# Side-chain replacements in a nanobody against Photobacterium aphoticum HbO

The target was the hemoglobin-like protein HbO from Photobacterium aphoticum, or possibly one domain of it. The site combined largely hydrophobic helical surfaces with neighbouring loops, including the N-terminal stretch.

Target sequence: MQPDFSDISSVIHRDIPAFAPGEQLLQEMGGEQGIATLVEGFYHAMDTLPEAQKIRLLYDEDLTDAKAKLAMFLQAWMAGQTPSSTHTPPEDWTHLTFGMAEKQAWLACMQKALDVQGLDSLFVRYLMVQFTLLAETCRNQP

Starting nanobody: EVQLVESGGGVVQPGGSLRLSCVASRINYRLYGMAWYRQTPGNQRDWLATIILWLFTKYADSVKGRFTVSRDNAKNTVYLQMNSLRPEDTALYYCRDYIHGYWGQGTLVTVSS

Here is the predicted structure of the unmutated complex.
């Protein structure tokens, strides 16, 4: 199935600066603590947003392992490293039903978590573009 | 304005290999979400491969196993390694930046005996 990136245009600005992977990305995120805060906020949003009820069912009741996997993925990705295939969200979800509604709910959780973290607004827009690209690679249904 | 510049096209015999490159015209422009397409005269551009977050790849069935997309972060360059080339791979090859919506000008690949 060909990826559909048409929804990227809703979050793209030509003025979004290029953030270099590695130390620059990690500094903007607030390092490991910033990533941990994002992961906690993301799964909190998944437990509380009505549109996330369906994707929440893709996870066990205990989110400890899911939080650890997402934190490890984000740490490697923002450091400019290749995450292990066993820790990447797209590969974890290839066997699950993940369509447009699930993609949008996932992105809503991420947007909510980023909005409450007090990060630079251009950096948040940059991250949302990256997460939209990631979520589209996970999408296996219309 | 940013221009994407493809290179590495040429003439090759069936079964041969070529490596295409894609680079942006501005030094500070980053190629984070990039795809390769190809086009024959009179047809729509066909999607071939996508690389995002410098590491996640996806391929069209027609090229899976023969083509590999990759990125060199130090050079800010995205590649398409094309192996086991066939005459039907003859086309104008484009890179596209999905973040900003830009297309390159294309590089011609001709596979002929």

All structures and changes in binding described here were predicted, and none was measured. Residues are numbered sequentially along each chain, not by an antibody scheme. Each candidate was built from and compared with the current lead, initially the starting nanobody.

## Glutamate in place of Leu53, methionine in place of Trp54

In the binder's CDR2, Leu53 lay against the target's Trp77, Gln130 and Leu134, and Trp54 against its Pro21 and Trp77. With glutamate and methionine at these positions, predicted affinity fell, and the pair was dropped. The candidate could not be placed reliably on the target. A charge among nonpolar groups or the loss of the broad indole ring could have been responsible.

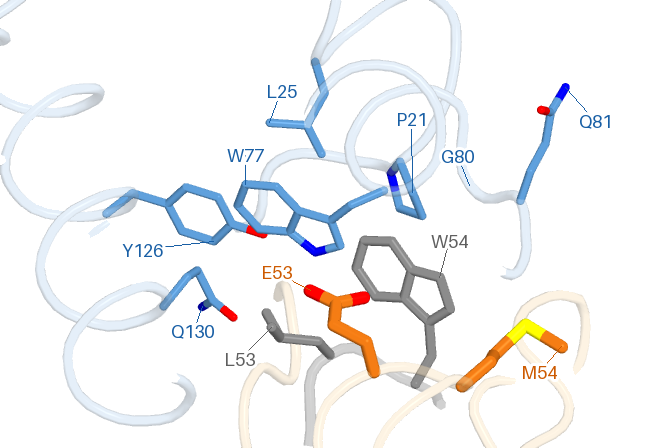
Glu53 and Met54, overlaid on the earlier pose near target Pro21, Trp77 and Gln130, with old side chains gray, new ones orange and target residues blue. Each close-up shows one of several predicted models, with close polar atoms joined by dashes; some don't hold up in repeat predictions, and the text doesn't count them.

## Tyrosine in place of Leu53

Tyrosine alone was next substituted for the binder's Leu53, beside target Trp77, Gln130 and Leu134. This candidate was a poorer predicted binder and was set aside. Its pose was uncertain, but a rigid ring may have been too bulky for a space that suited leucine.

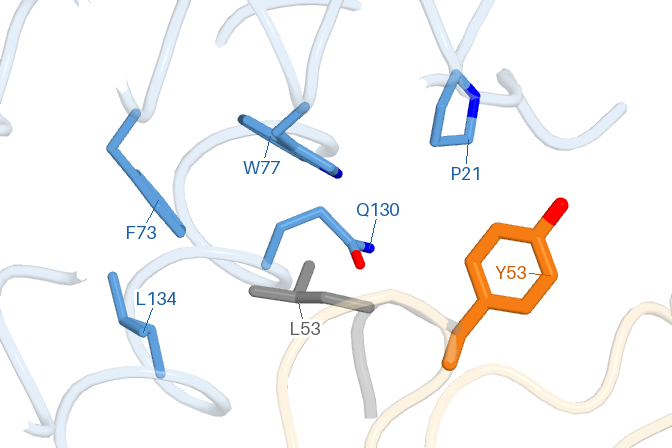
Tyrosine in place of Leu53, with target Phe73, Trp77, Gln130 and Leu134.

## Lysine in place of Arg30

Arg30 in CDR1, which rested against the target's Ala18, became lysine. Predicted affinity was essentially unchanged, so arginine stayed. No dependable pose emerged, though either long, positively charged side chain could plausibly have served.

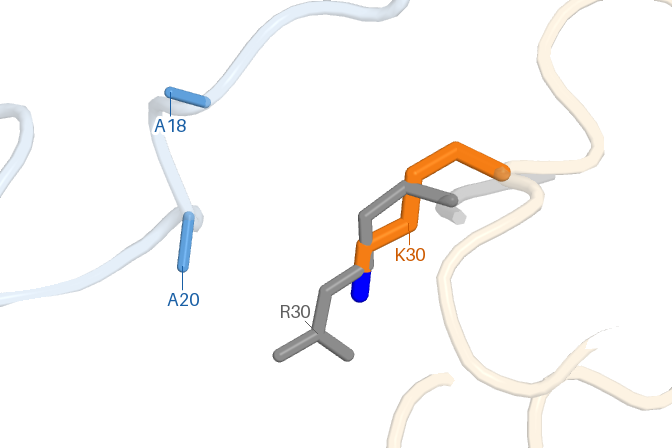
Lysine in place of Arg30, near target Ala18 and Ala20.

## Asparagine in place of Tyr32

Asparagine replaced CDR1's Tyr32, which had hydrogen-bonded to the backbone of target Phe19. Predicted affinity rose, and this candidate became the current lead. Asn32 only grazed the target's Tyr126, Gln130 and Leu133, so its contacts did not explain the gain. A smaller side chain may have let neighbouring residues settle more comfortably.

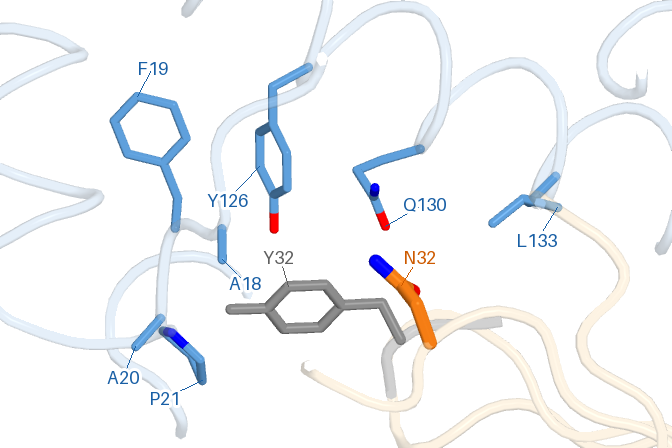
Asparagine in place of Tyr32, with target Phe19, Tyr126, Gln130 and Leu133.

## Serine in place of Gly33, glutamate in place of Ile52

Serine replaced Gly33 in CDR1, which just reached target Leu133, while glutamate replaced Ile52 in CDR2, which sat against target Leu133 and Leu134. Predicted affinity decreased sharply, and neither was kept. The complex could not be modelled with confidence. Burying a carboxylate against leucines was probably costly, but crowding by serine could also have contributed.

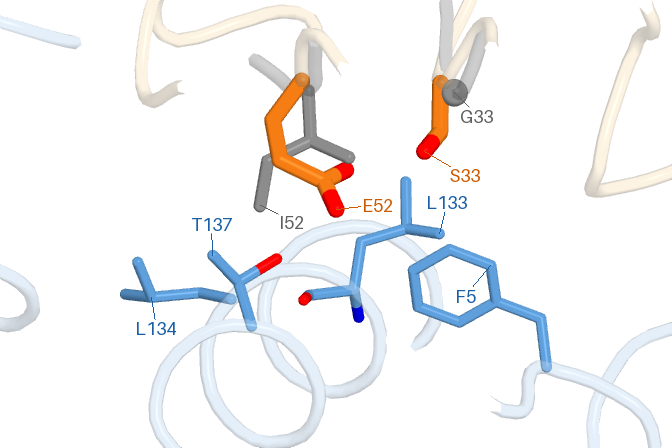
Ser33 and Glu52, overlaid on the earlier pose near target Leu133, Leu134 and Thr137.

## Threonine in place of Ile52

The binder's Ile52, in contact with target Leu133 and Leu134, was changed to threonine alone. The result was a poorer predicted binder, and isoleucine remained. The pose was unresolved. Threonine kept the branched shape but was shorter and more polar, which probably suited the leucines less well.

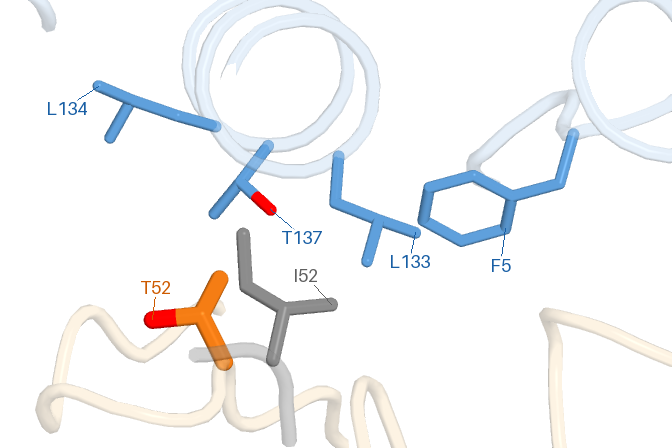
Threonine in place of Ile52, with target Phe5, Leu133, Leu134 and Thr137.

## Leucine in place of Ile99

In CDR3, leucine took the place of Ile99, which touched the target's Val129. Predicted affinity held steady, and the current lead stood. Leu99 met the same valine, suggesting that either isomer supplied enough hydrophobic surface.

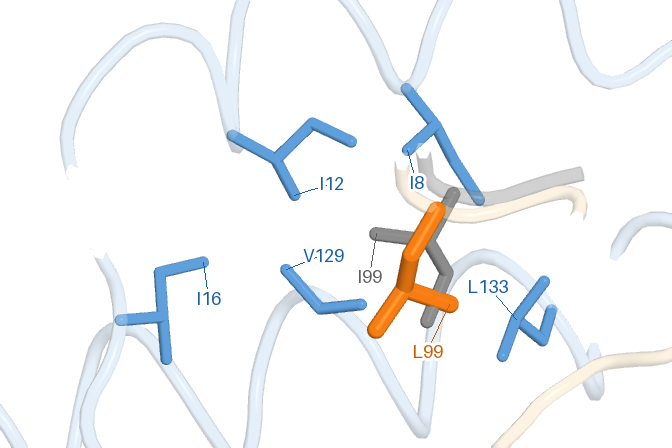
Leucine in place of Ile99, near target Ile12, Val129 and Leu133.

## Phenylalanine in place of Tyr102

Tyr102 in CDR3, which had no persistent contact with the target, became phenylalanine. This made no appreciable difference to predicted affinity and was not adopted. Phe102 also lacked a stable contact, so the hydroxyl probably mattered little to the interface.

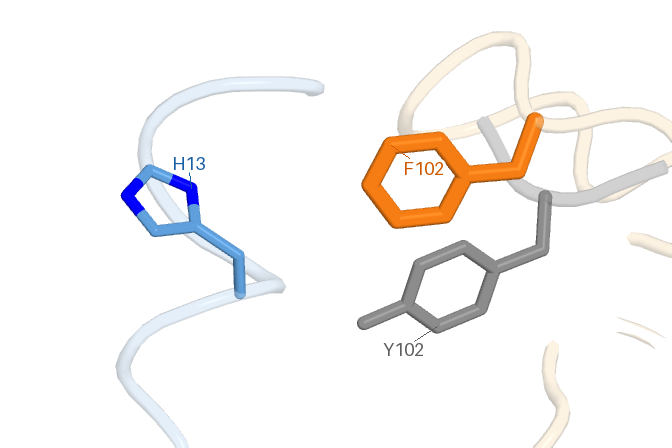
Phenylalanine in place of Tyr102, shown with target His13.

## Arginine in place of Gly33

Arginine was introduced at the binder's Gly33, which had only brushed target Leu133. The candidate was a much poorer predicted binder and was discarded. It had no reliable pose. Both candidates that gave this position a side chain fared badly, suggesting little room there or a need for glycine's backbone flexibility, although only arginine was tested alone.

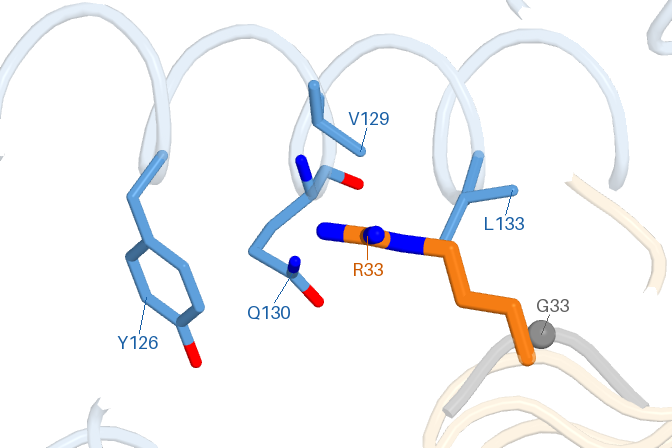
Arg33, overlaid on the earlier pose near target Tyr126, Val129, Gln130 and Leu133.

## Phenylalanine in place of Tyr98

Phenylalanine replaced CDR3's Tyr98, which leaned on the target's Phe5. Predicted affinity decreased, and the change was not retained. The pose was uncertain, and the earlier contacts offered no explanation for why removing the hydroxyl hurt.

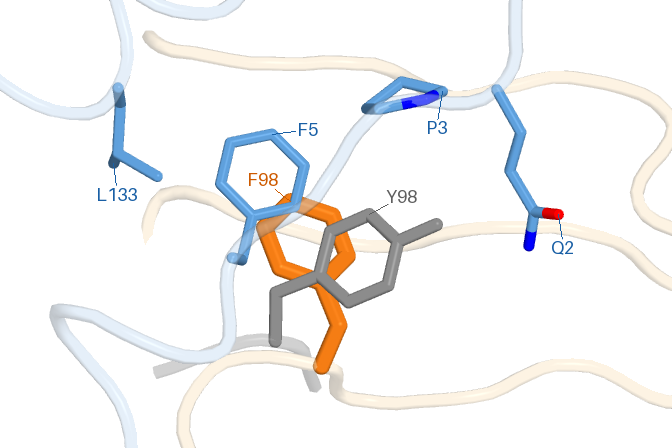
Phenylalanine in place of Tyr98, with target Gln2, Pro3, Phe5 and Leu133.

## Leucine in place of Tyr98

The same binder tyrosine, next to target Phe5, was then changed to leucine. Predicted affinity increased substantially, making this the current lead.

Leu98 contacted both Phe5 and Leu133 of the target. The binder's framework Trp47 gained a backbone hydrogen bond to target Gln2, and its Leu53 reached target Phe73. Meanwhile, binder Trp54 left target Trp77, binder Phe56 left target Phe73, and binder Lys58 lost its bond to the backbone of target Met1. Since phenylalanine had not helped, the benefit probably came from shape: a compact, branched side chain seemed to fit between Phe5 and Leu133 better than either ring.

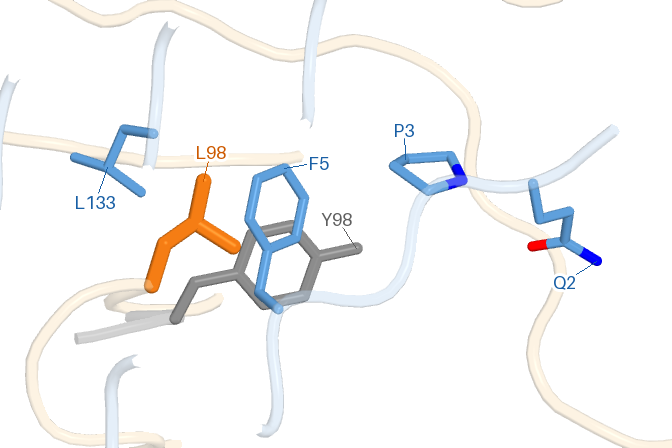
Leucine in place of Tyr98, with target Gln2, Pro3, Phe5 and Leu133.

## Threonine in place of Ile52, alongside Leu98

Threonine was tried again at binder position 52, where isoleucine now touched target Leu133, Leu134 and Thr137. Predicted affinity fell steeply, and the current lead was kept.

Thr52 retained only Leu133, and the adjacent Leu53 lost target Phe73, Trp77 and Gln130. New contacts from binder Leu53, Trp54 and Lys58, to target Pro21, Trp77 and the Arg139 backbone respectively, did not compensate. Ile52 therefore appeared both to cover the hydrophobic helix surface and to position its neighbour.

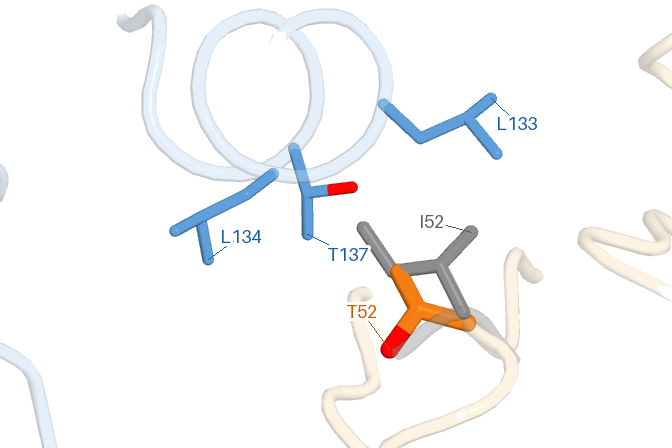
Threonine in place of Ile52, with target Leu133, Leu134 and Thr137.

## Leucine in place of Phe56, asparagine in place of His100

Leucine replaced CDR2's Phe56, which lay against target Leu134 and Thr137, and asparagine replaced CDR3's His100, which skimmed target Ile12 and Asp15. The candidate was a better predicted binder and took over as the current lead.

Leu56 contacted target Phe73, Asn100 lightly touched target Ile12 and His13, and binder Trp54 picked up target Ala20. Leucine may have nestled better against Phe73, but this comparison alone could not apportion the gain.

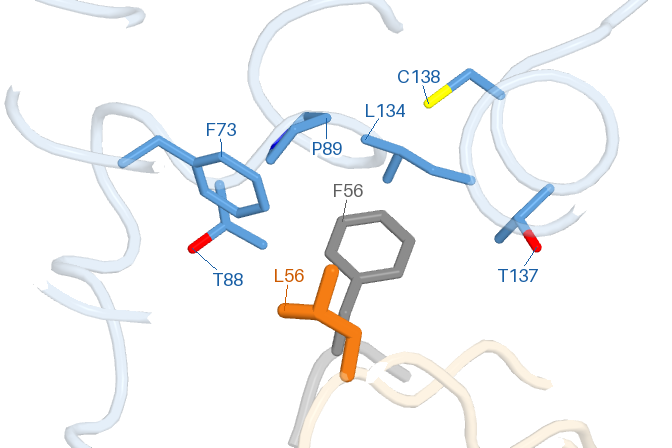
Leucine in place of Phe56, with target Phe73, Leu134 and Thr137.

## Leucine in place of Ile99, alongside Leu56, Leu98 and Asn100

The binder's Ile99, now against target Val129 and Leu133, was again changed to leucine. Predicted affinity was about the same, so isoleucine stayed.

Leu99 touched target Ile16, Ala18, Tyr126 and Val129. Binder Asn32 gained hydrogen bonds to target Tyr126 and Gln130, and binder Asn100 met target Asp15. However, the binder's Ile52 lost target Leu134, while its Leu53 and Trp54 lost hydrogen bonds to target Trp77 and Tyr126, respectively. Gains in one place apparently cancelled losses in another.

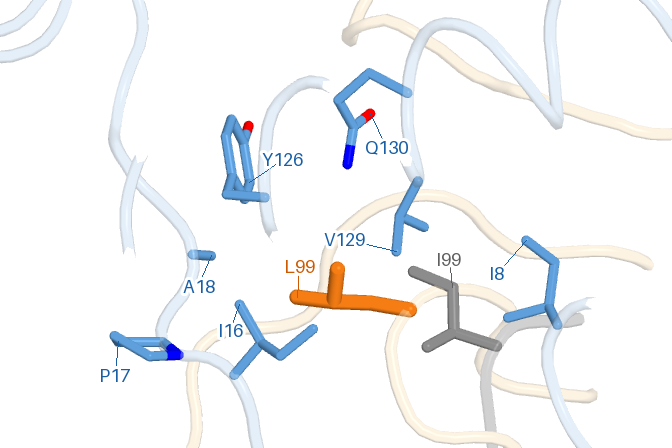
Leucine in place of Ile99, near target Ile16, Ala18, Tyr126 and Val129.

## Phenylalanine in place of Leu56

Phenylalanine was restored at binder position 56, where leucine touched target Phe73, with Asn100 left in place. Predicted affinity fell, and leucine was retained. The ring lay against target Leu134 and Cys138 instead, and binder Trp54 lost its hydrogen bond to target Tyr126. This isolated a benefit from Leu56, possibly through better seating of CDR2, while leaving Asn100's contribution unknown.

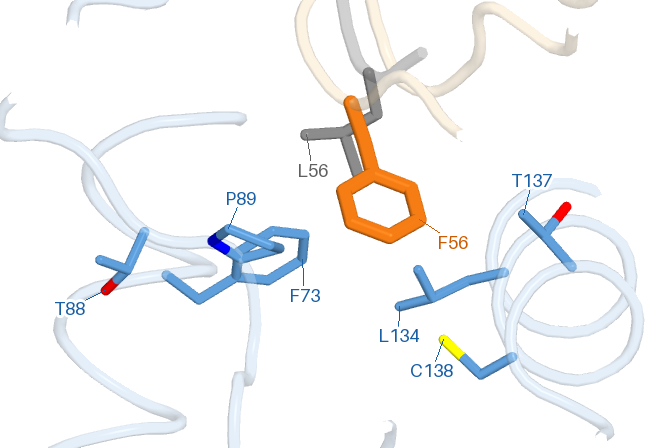
Phenylalanine in place of Leu56, with target Phe73, Leu134 and Cys138.

## Glutamate in place of Lys58, tyrosine in place of Asn100

Glutamate replaced CDR2's Lys58, which rested on target Thr137 and hydrogen-bonded to its backbone, and tyrosine replaced the binder's Asn100, which grazed target Ile12 and His13. Together they gave a poorer predicted binder and were not carried forward.

Glu58 made no lasting contact. Tyr100 met target Ile12 and hydrogen-bonded to the backbone of target Ile16, but binder Ile99 lost target Leu133. Glutamate's inability to donate lysine's hydrogen bond may have mattered, as may a shift in CDR3; the two were not separated.

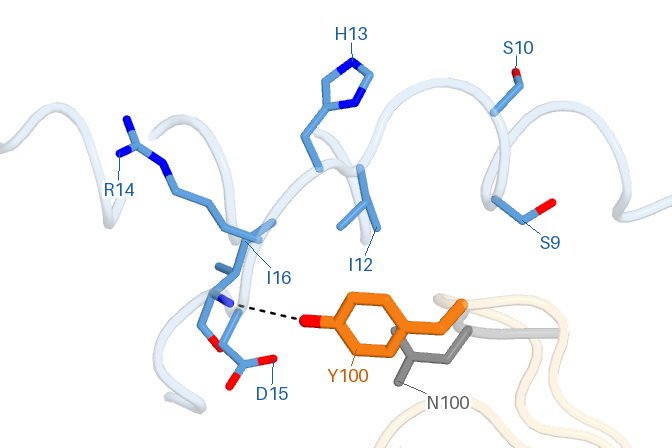
Tyrosine in place of Asn100, near target Ile12, His13 and Ile16.

## The resulting design and what the target favored

The best design carried Asn32, Leu56, Leu98 and Asn100. It was a much better predicted binder than the starting nanobody, and its interface was modelled with confidence.

Final nanobody: EVQLVESGGGVVQPGGSLRLSCVASRINYRLNGMAWYRQTPGNQRDWLATIILWLLTKYADSVKGRFTVSRDNAKNTVYLQMNSLRPEDTALYYCRDLINGYWGQGTLVTVSS

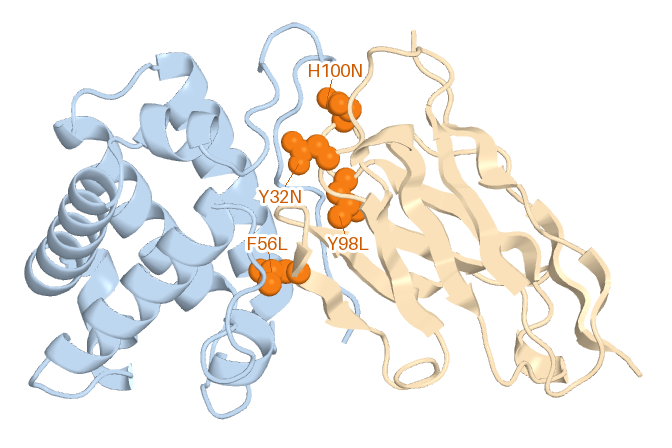
The final complex, with the target pale blue, the binder pale orange and the side chains that differ from the start as orange spheres.

The predictions favored branched aliphatic side chains at the centre of the interface. On the binder, that meant Ile52 against target Leu133, Leu134 and Thr137; Leu53 against target Phe73, Trp77, Gln130 and Leu134; Leu56 against target Phe73; and Leu98 between target Phe5 and Leu133. Position 99, beside target Val129, accepted isoleucine or leucine.

Around this core, binder Trp47, Trp54 and Lys58 made modelled hydrogen bonds to target Gln2, Tyr126 and Thr137, respectively, and binder Leu55 covered target Trp77 and Pro83, although none was varied alone. Asparagine was preferred to tyrosine at binder position 32, while conservative replacements at 30 and 102 were neutral.

The predictions argued against aromatic rings at binder positions 53, 56 and 98, a shorter polar residue at 52, and a large side chain in place of Gly33. Glutamate at 52, 53 or 58 also warranted caution, though each was tried only with a second replacement.